# Reshaping a nanobody against the phosphatase SixA

Our target was SixA, a phosphohistidine phosphatase from Rhodospirillales. The site was a largely helical surface, bordered by strands and loops, where polar and charged side chains lay among exposed hydrophobic ones.

Here is the target, possibly one domain of the full protein: MSSMRLYLVRHGLALTKDENPDRPLSDQGQKDVKRMASFLGRAGVRVSRVIHSEILRAQQTAMHLSAVIGPGRIVEEMRDLKPSSRLDSLVQAASGWTEDTLVVGHDPFMSRITSFLTAGDANAGVIAFDPGAVVCLERDPIITDKGGHWTILWHMSPILLSA

And here is the nanobody we started from: EVQLVESGGGLVQPGRSLTLSCAASGFTLSDYDVGWYRQAPGKQRELVAAIIRSHPMYADSVKGRFTISRDNAKNSIYLQMNSLRPEDTALYYCAALNTSAGVSYWGQGTQVTVSS

Co-folded model of the target and the binder:
């Protein structure tokens, strides 16, 4: 019996609005995300679905990750993944997923969804996301009559990969 | 009827250049993000280059050698491929993507063979 894994990602470092009003990934943000993608690929991470918020920097981050750990798959946009979005949509979607999925979004949303899924409290502050950081969660499908709950398997920040 | 049609592929020696073209019909290309993908025999399709909301992106293996461009007046996208290597041998596909609408269009591909 295999558990479903959910990879939560904060988009890479983006340009400021003064630098570019569309706020694409900065050169450093692209480097960080590509390094993360290479790391995950070498570690054998593969996903069946890559999802991103409608914001350009999240889409670009998702494209870079999908090119390595989800090759050939077009990334999908999902609403309600913006910094201040309500958690409900992602919680409901994730409860039905049976294949490993990667979701690219923003803080504080990513910190809040991780805290909610693991500790049951969106404000628990269980993890901090650097730009480009990835958290891997695993749902145990056996434990409850409502399905499983989520455990943090690991967290990786691009800062650690540059060392 | 919506179509993407690639052209410009062929047999070329290592170190040479090729330009691929992709013509869109039945829809307005400027409303879409665009990309080039490739698939070698027995391998998965991989992203080569894309323009996402006017911002180009490139696979590391082609960065500095390939350039993606679009000409909205001609409803076309291009891939300039310089310093070609045997590893670039693949079937090249163009794509037009609108992830918010969940729409993607794909061409049938044009073969590029780099052989010494």
């Amino acid at each position: 019996m295999s558990s479903m894994r959910l990879y939560l990602v904060r988009h890479g470092l983006a340009l400021t609005k003064d630098e570019n009003p569309d706020r694409p990934l900065s050169d450093q943000g692209q480097k960080d995300v590509k390094r993360m993608a290479s790391f995950l690929g070498r570690a054998g991470v593969r996903v069946s679905r890559v999802i991103h918020s409608e914001i350009l920097r999240a889409q670009q981050t998702a494209m870079h990750l999908s090119a390595v750990i989800g090759p050939g798959r077009i990334v999908e946009e999902m609403r309600d993944l913006k910094p201040s979005s309500r958690l409900d949509s992602l919680v409901q979607a994730a409860s039905g997923w049976t294949e490993d999925t990667l979701v690219v979004g923003h803080d504080p949303f990513m910190s809040r969804i991780t805290s909610f899924l693991t500790a049951g409290d969106a404000n628990a502050g269980v993890i901090a996301f650097d730009p480009g950081a990835v958290v891997c969660l695993e749902r145990d499908p056996i434990i409850t009559d409502k399905g499983g709950h989520w455990t943090i398997l690991w967290h990786m920040s691009p800062i650690l990969l540059s060392a | 009827e919506v179509q993407l049609v690639e052209s410009g592929g062929g047999l070329v020696q290592p170190g040479r250049s090729l330009t691929l073209s992709c013509a869109a019909s039945g829809f307005t290309l400027s409303d879409y993000d665009v990309g080039w993908y490739r698939q070698a025999p027995g391998k998965q399709r991989e992203l080569v280059a894309a323009i996402i909301r006017s911002h180009p992106m490139y696979a590391d293996s082609v960065k500095g050698r390939f350039t993606i461009s679009r000409d909205n007046a001609k409803n076309s996208i291009y891939l300039q491929m310089n310093s070609l290597r045997p590893e670039d041998t693949a079937l090249y596909y163009c794509a037009a993507l609108n992830t918010s609408a969940g729409v993607s269009y794909w061409g049938q591909g044009t073969q590029v063979t780099v052989s010494s």

Residues are numbered sequentially along each chain, without an antibody numbering scheme. Every structure and outcome here is a prediction, with no affinity measurement behind it.

At the start, the nanobody's second binding loop, CDR2, lay across the target's Leu56, Gln59, Gln60 and Met63, while CDR3 and part of the framework met target Ile74 and Val75. A script chose the changes. Each mutant was built on, and compared with, the best design so far, which I'll call the working design.

## I52Y and H55T

This pair of CDR2 changes underperformed badly in silico. The binder's Ile52 had rested against target Leu56, Gln59 and Met63, and its His55 had hydrogen-bonded to target Asp22. Afterwards, the nanobody could not be placed reliably. Tyrosine may have been too bulky, or threonine too short to reach the aspartate, but we couldn't separate the two.

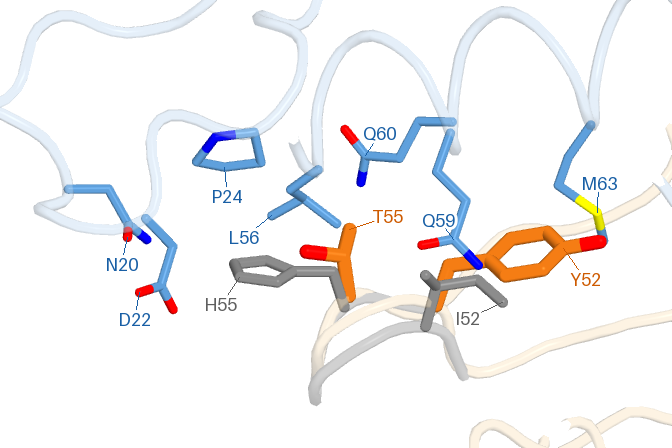
I52Y and H55T laid onto the earlier pose, with old side chains in gray, new ones in orange, and target residues including Asp22, Leu56 and Met63 in blue. Dashes in these pictures mark polar contacts in a single prediction; the discussion ignores those that don't recur across predictions.

## I52L

With I52L, the mutant came out about level with the working design in silico. The binder's new leucine kept target Gln59 and Met63 and traded Leu56 for Gln60. An aliphatic side chain of the same size apparently served about equally well, and we stayed with isoleucine.

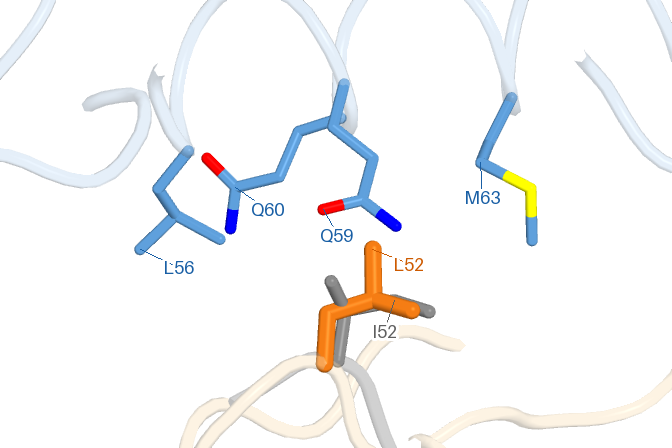
I52L beside target Leu56, Gln59, Gln60 and Met63.

## R53W

R53W, also in CDR2, underperformed by a wide margin in silico. The binder's arginine had lain against target Leu56 and hydrogen-bonded to Gln59 and the backbone of Glu54. With tryptophan, no dependable complex emerged. A rigid, neutral ring probably couldn't replace a flexible chain ending in charged hydrogen-bond donors.

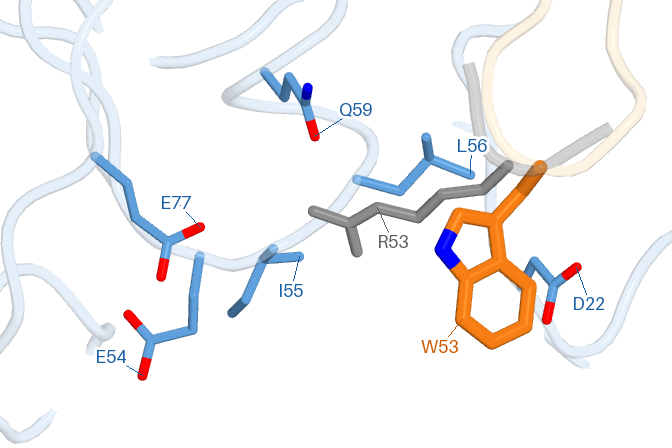
R53W laid onto the earlier pose, near target Glu54, Leu56 and Gln59.

## R53F and M57L

Together, R53F and M57L heavily underperformed in silico, leaving the binding mode uncertain. Phenylalanine had no donors for the arginine's hydrogen bonds, while leucine replaced a CDR2 methionine that had touched target Gln60, Met63 and His64. The tryptophan result made the ring a plausible suspect, though this pair couldn't establish that.

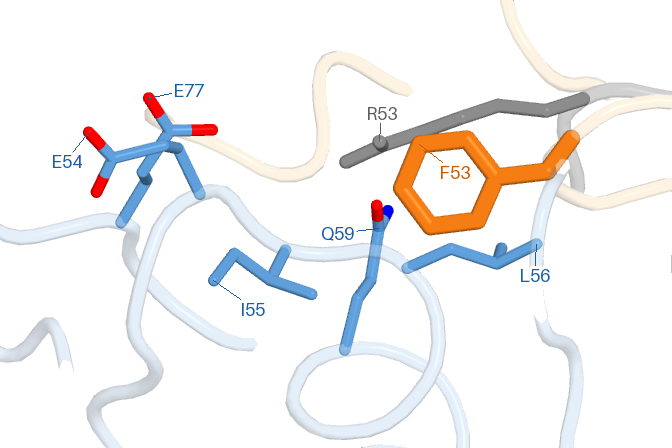
R53F overlaid on the earlier pose, with target Glu54, Leu56, Gln59 and Glu77.

## M57S

The single change M57S sharply underperformed in silico. The binder's methionine had stretched along the target helix from Gln60 to His64, and the serine version found no convincing placement. A small hydroxyl side chain presumably offered too little nonpolar surface to cover that stretch.

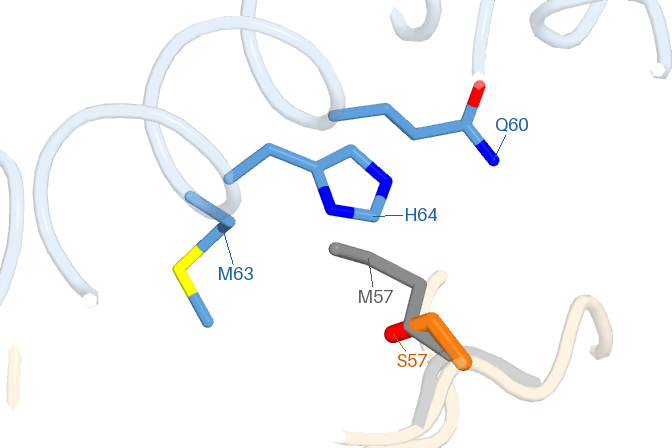
M57S laid onto the earlier pose, facing target Gln60, Met63 and His64.

## I52L, R53K and S100R

Combining I52L, R53K and S100R gave a mutant that underperformed in silico. Binder Leu52 again swapped target Leu56 for Gln60. Binder Lys53 held on to target Leu56 and Gln59 but lost the bond to the Glu54 backbone. In CDR3, Arg100 only grazed target Glu77 and Arg79, much as serine had grazed Glu77, and neighboring Thr99 gained contact with Glu77. The lost bond or the approach of two arginines might have mattered, but neither was tested separately.

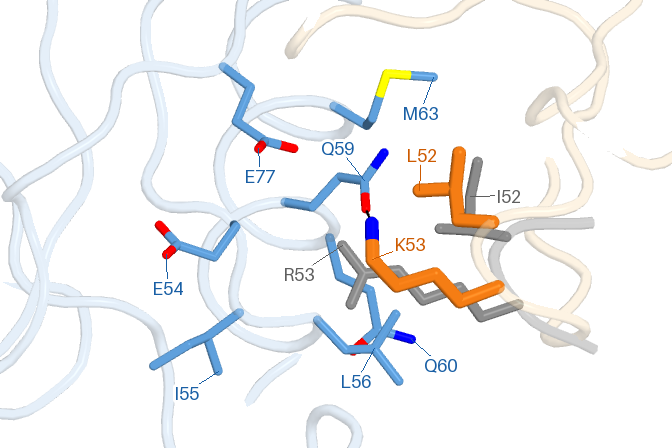
R53K and I52L among target Glu54, Leu56, Gln59, Gln60 and Met63.

## R53N and M57G

In silico, R53N with M57G greatly underperformed the working design, and no trustworthy interface was predicted. Asparagine lacked the charge and length of the arginine that had reached target Glu54 and Gln59, and glycine left no side chain to cover target Met63 and His64. Either loss could have been enough.

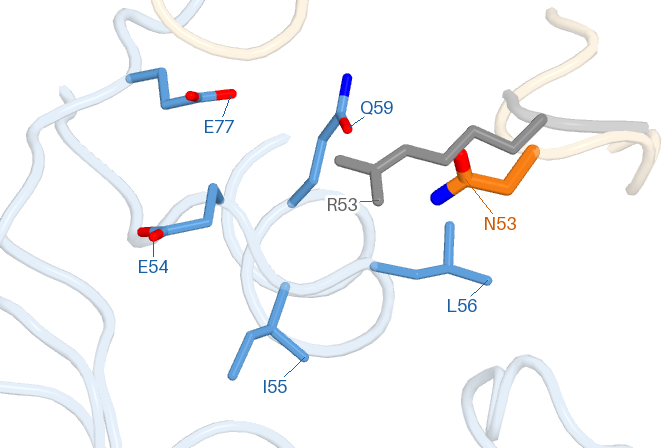
R53N superimposed on the earlier pose, near target Glu54, Leu56 and Gln59.

## R53M, M57L and A101K

The triple mutant R53M, M57L and A101K underperformed severely in silico, with no reliable placement. Methionine kept much of the flexibility of binder Arg53 but not its charge or donors, which hinted that the polar tip mattered. Still, the binder's Met57 changed too, as did Ala101, a CDR3 residue that had made no consistent contact.

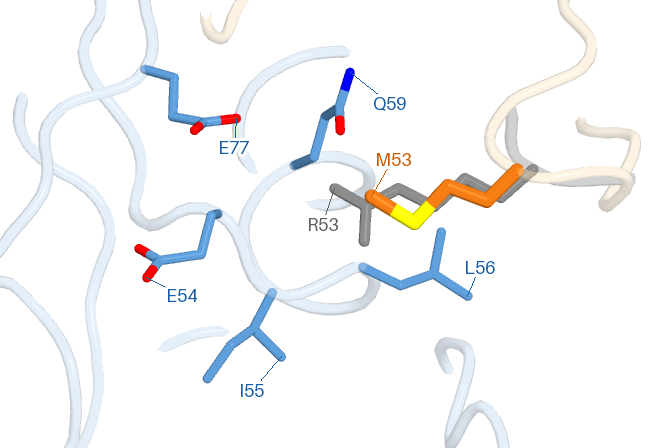
R53M with target Glu54, Leu56, Gln59 and Glu77.

## A50L and H55A

Pairing A50L with H55A produced a large underperformance in silico. In CDR2, Ala50 had only brushed target Met63, whereas His55 had bonded to target Asp22 and leaned on Pro24 and Leu56. The mutant's position on the target was unclear. Losing the histidine's contacts was one likely cost, and the larger leucine may have added another.

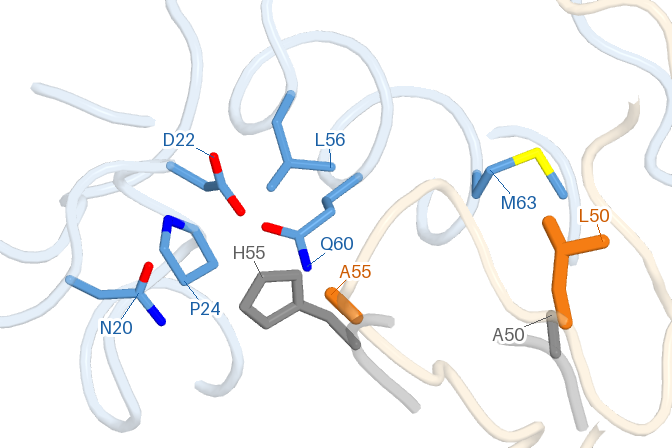
H55A and A50L near target Asp22, Pro24, Leu56 and Met63.

## A50Y and R53K

Pairing A50Y with R53K gave a mutant that outperformed the working design in silico, and both changes were carried forward. Where alanine had hardly reached the target, binder Tyr50 lay against target Gln60 and His64 and hydrogen-bonded to the latter. Binder Lys53 kept the bond to the target's Glu54 backbone but let go of Leu56 and Gln59.

The surroundings shifted as well. The binder's Arg45 met target Ala67, its Ile52 picked up Gln60, its Met57 moved from His64 to Leu25, and its Leu97 left Ile74. The tyrosine's contacts offered a tempting explanation, but the credit belonged to the pair.

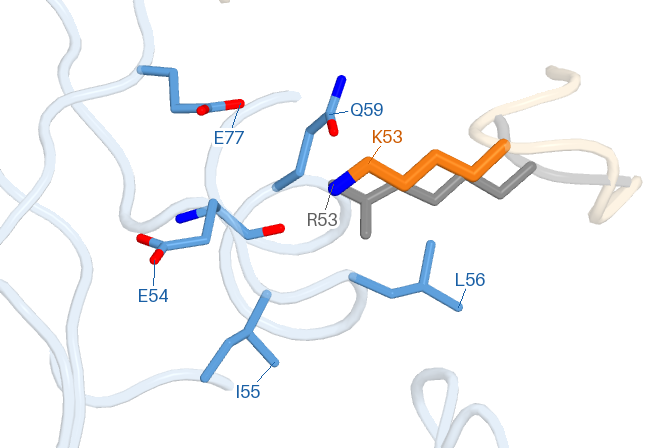
R53K beside target Glu54, Leu56, Gln59 and Glu77.

## Y50Q

Against this new working design, Y50Q underperformed drastically in silico. The ring that had covered target Gln60 and His64 was gone, and the complex was no longer predicted with confidence. Glutamine can form hydrogen bonds too, so perhaps a flexible polar amide was simply a poor fit in this spot.

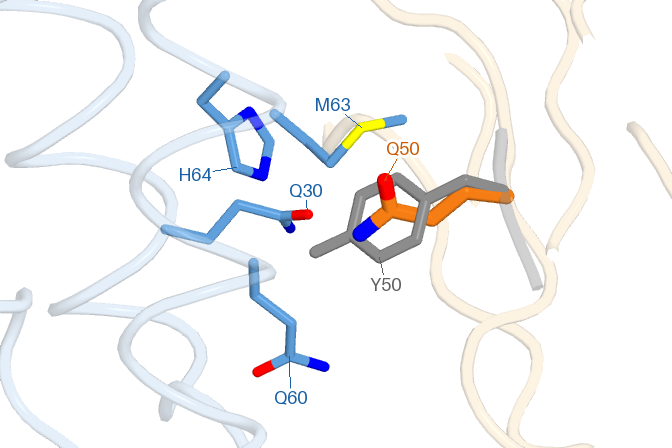
Y50Q laid onto the earlier pose, with target Gln30, Gln60, Met63 and His64.

## I52S, H55Q and T99Y

The mutant carrying I52S, H55Q and T99Y strongly underperformed in silico and had no clear docking position. It disturbed the binder's hydrophobic Ile52, its His55 link to target Asp22, and its Thr99. By now that CDR3 threonine sat against target His52, Val75 and Glu76, hydrogen-bonding to His52 and pairing backbones with Glu77. We couldn't tell which disturbance mattered most.

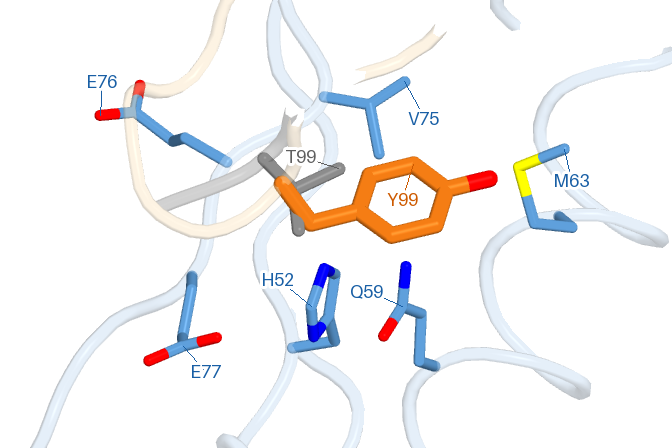
T99Y overlaid on the earlier pose, near target His52, Val75, Glu76 and Glu77.

## M57I, Y58F and T99Y

M57I, Y58F and T99Y together underperformed by a long way in silico, yielding no credible complex. Binder Met57 had touched target Leu25 and Gln30. Binder Tyr58 had bonded to Gln30 through its backbone, which phenylalanine could in principle preserve. T99Y was shared with the previous mutant, suggesting crowding against the target's strands, though it was never tried alone.

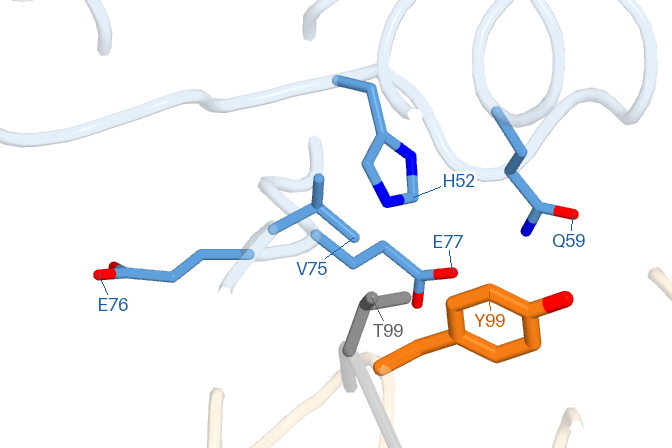
T99Y with target His52, Gln59, Val75, Glu76 and Glu77.

## H55R

On its own, H55R underperformed steeply in silico. The binder's histidine had nestled against target Asp22 and Leu56, hydrogen-bonding to the aspartate. You might expect arginine to suit an acidic partner, yet the mutant couldn't be docked with any certainty. The compact ring's fit probably mattered more than added positive charge.

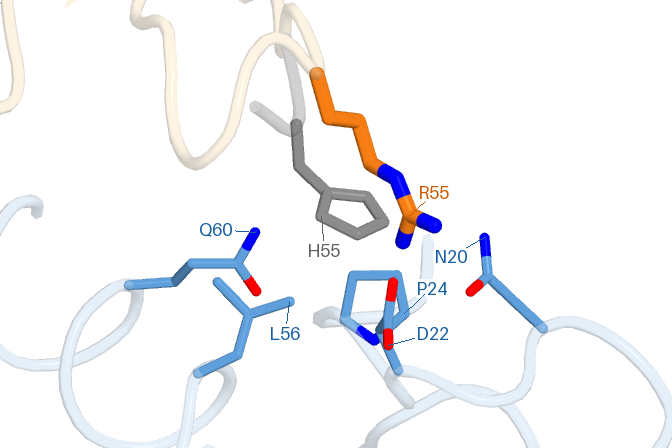
H55R laid onto the earlier pose, beside target Asn20, Asp22, Pro24 and Leu56.

## L97F

L97F, in CDR3, outperformed in silico and became part of the working design. The binder's leucine had touched target Met63 and Val75, while phenylalanine touched only Met63. Elsewhere, the backbone of binder Leu47 gained a hydrogen bond to target Lys34, binder Lys53 lost its bond to target Glu54, and binder Trp106 left target Gly72. Aromatic rings often sit favorably against methionine, which may have helped, but the contacts alone didn't explain the gain.

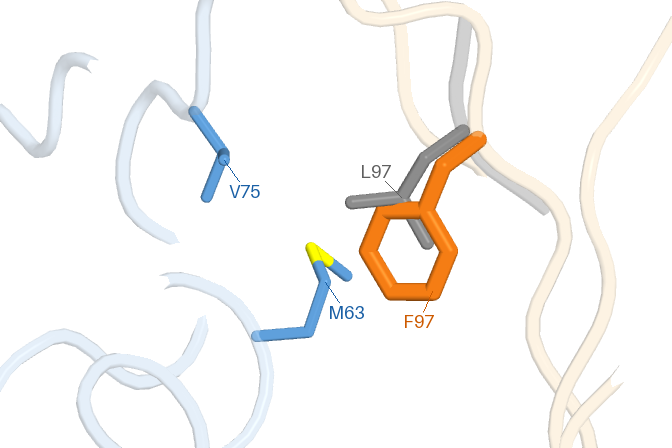
L97F next to target Met63 and Val75.

## Y50A, M57L and V103L

The combination of Y50A, M57L and V103L outperformed the working design in silico, so all three were kept. Back at alanine, binder position 50 gave up target Gln60 and His64. Binder Leu57 lay against target Gln30 and Gln60, where methionine had met Leu25 and Gln30. Position 103, in CDR3, had no lasting contact before or after. The binder's Lys53 gained a salt bridge to target Glu77, and its Leu47 lost the bond to Lys34.

So the tyrosine was dispensable in this setting, perhaps because leucine took over at Gln60. Notice also that M57L had appeared in two poor mutants, both lacking the positive charge at binder position 53. A change can look very different in different company.

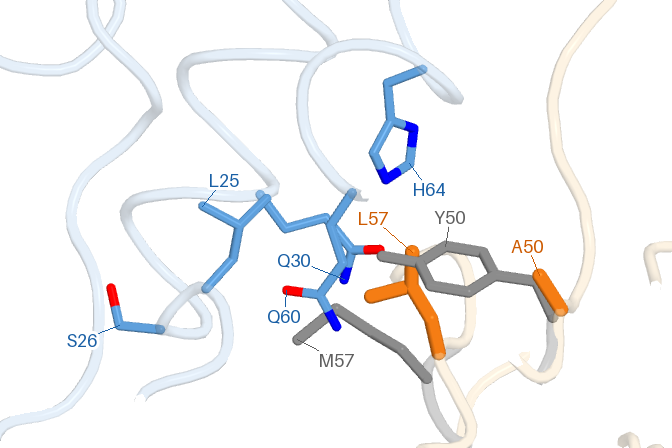
M57L and Y50A near target Leu25, Gln30, Gln60 and His64.

## I52W and K53M

With I52W and K53M, the nanobody underperformed badly in silico and lost its well-defined placement. Binder Ile52 had fitted among target Leu56, Gln59, Gln60 and Met63, where tryptophan may have lacked room. Methionine could reproduce neither the lysine's hydrogen bond to target Gln59 nor its salt bridge to Glu77. Either change could have been responsible, and neither was kept.

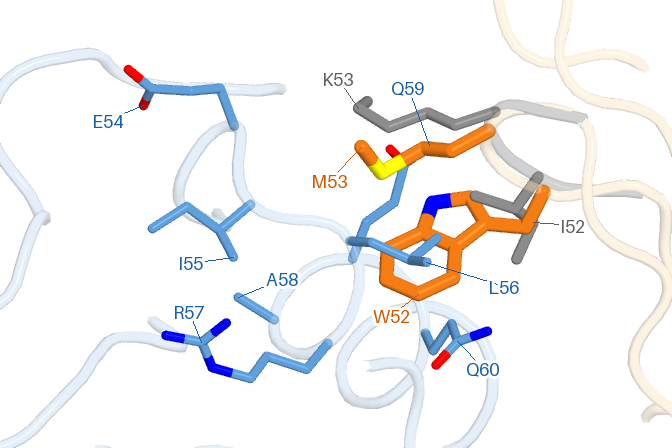
I52W and K53M laid onto the earlier pose, with target Glu54, Leu56, Gln59 and Gln60.

## The resulting design: R53K, M57L, L97F and V103L

The best design overall carried R53K, M57L, L97F and V103L, with position 50 restored to alanine. It far outperformed the starting nanobody in silico, and its interface was predicted with confidence.

Here is its sequence: EVQLVESGGGLVQPGRSLTLSCAASGFTLSDYDVGWYRQAPGKQRELVAAIIKSHPLYADSVKGRFTISRDNAKNSIYLQMNSLRPEDTALYYCAAFNTSAGLSYWGQGTQVTVSS

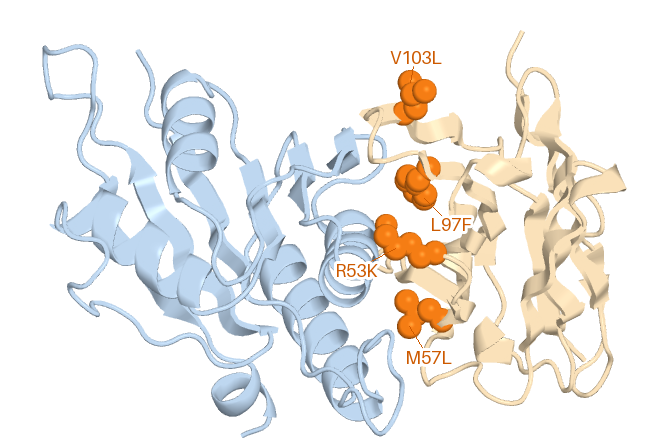
The whole final complex, with the target in pale blue, the binder in pale orange, and the side chains changed from the start as orange spheres.

So what did SixA want from a binder? The predictions favored a CDR2 fitted closely over target Leu56, Gln59, Gln60 and Met63. On the binder, that meant isoleucine or leucine at 52, a long, positively charged side chain at 53, histidine at 55 facing target Asp22, and leucine or methionine at 57. Position 50 accommodated alanine or tyrosine, depending on context. In CDR3, the predictions favored phenylalanine at 97 against target Met63, and retained threonine at 99 beside target His52 and Glu77.

Unchanged binder residues supplied polar support in the final model: Asp33 bonded to target Gln59 and Gln44 to target Ser38, while Glu46 and Lys63 formed salt bridges with target Lys34 and Asp27, respectively. Their importance went untested.

As for what to avoid, single changes to the binder argued against glutamine at 50, tryptophan at 53, arginine at 55 and serine at 57. Combined changes cast more tentative doubt on aromatics or serine at 52, other neutral residues at 53, other replacements at 55, and tyrosine at 99. Overall, the predictions favored snug hydrophobic contacts along the target helix, with the hydrogen bonds and charges around them preserved.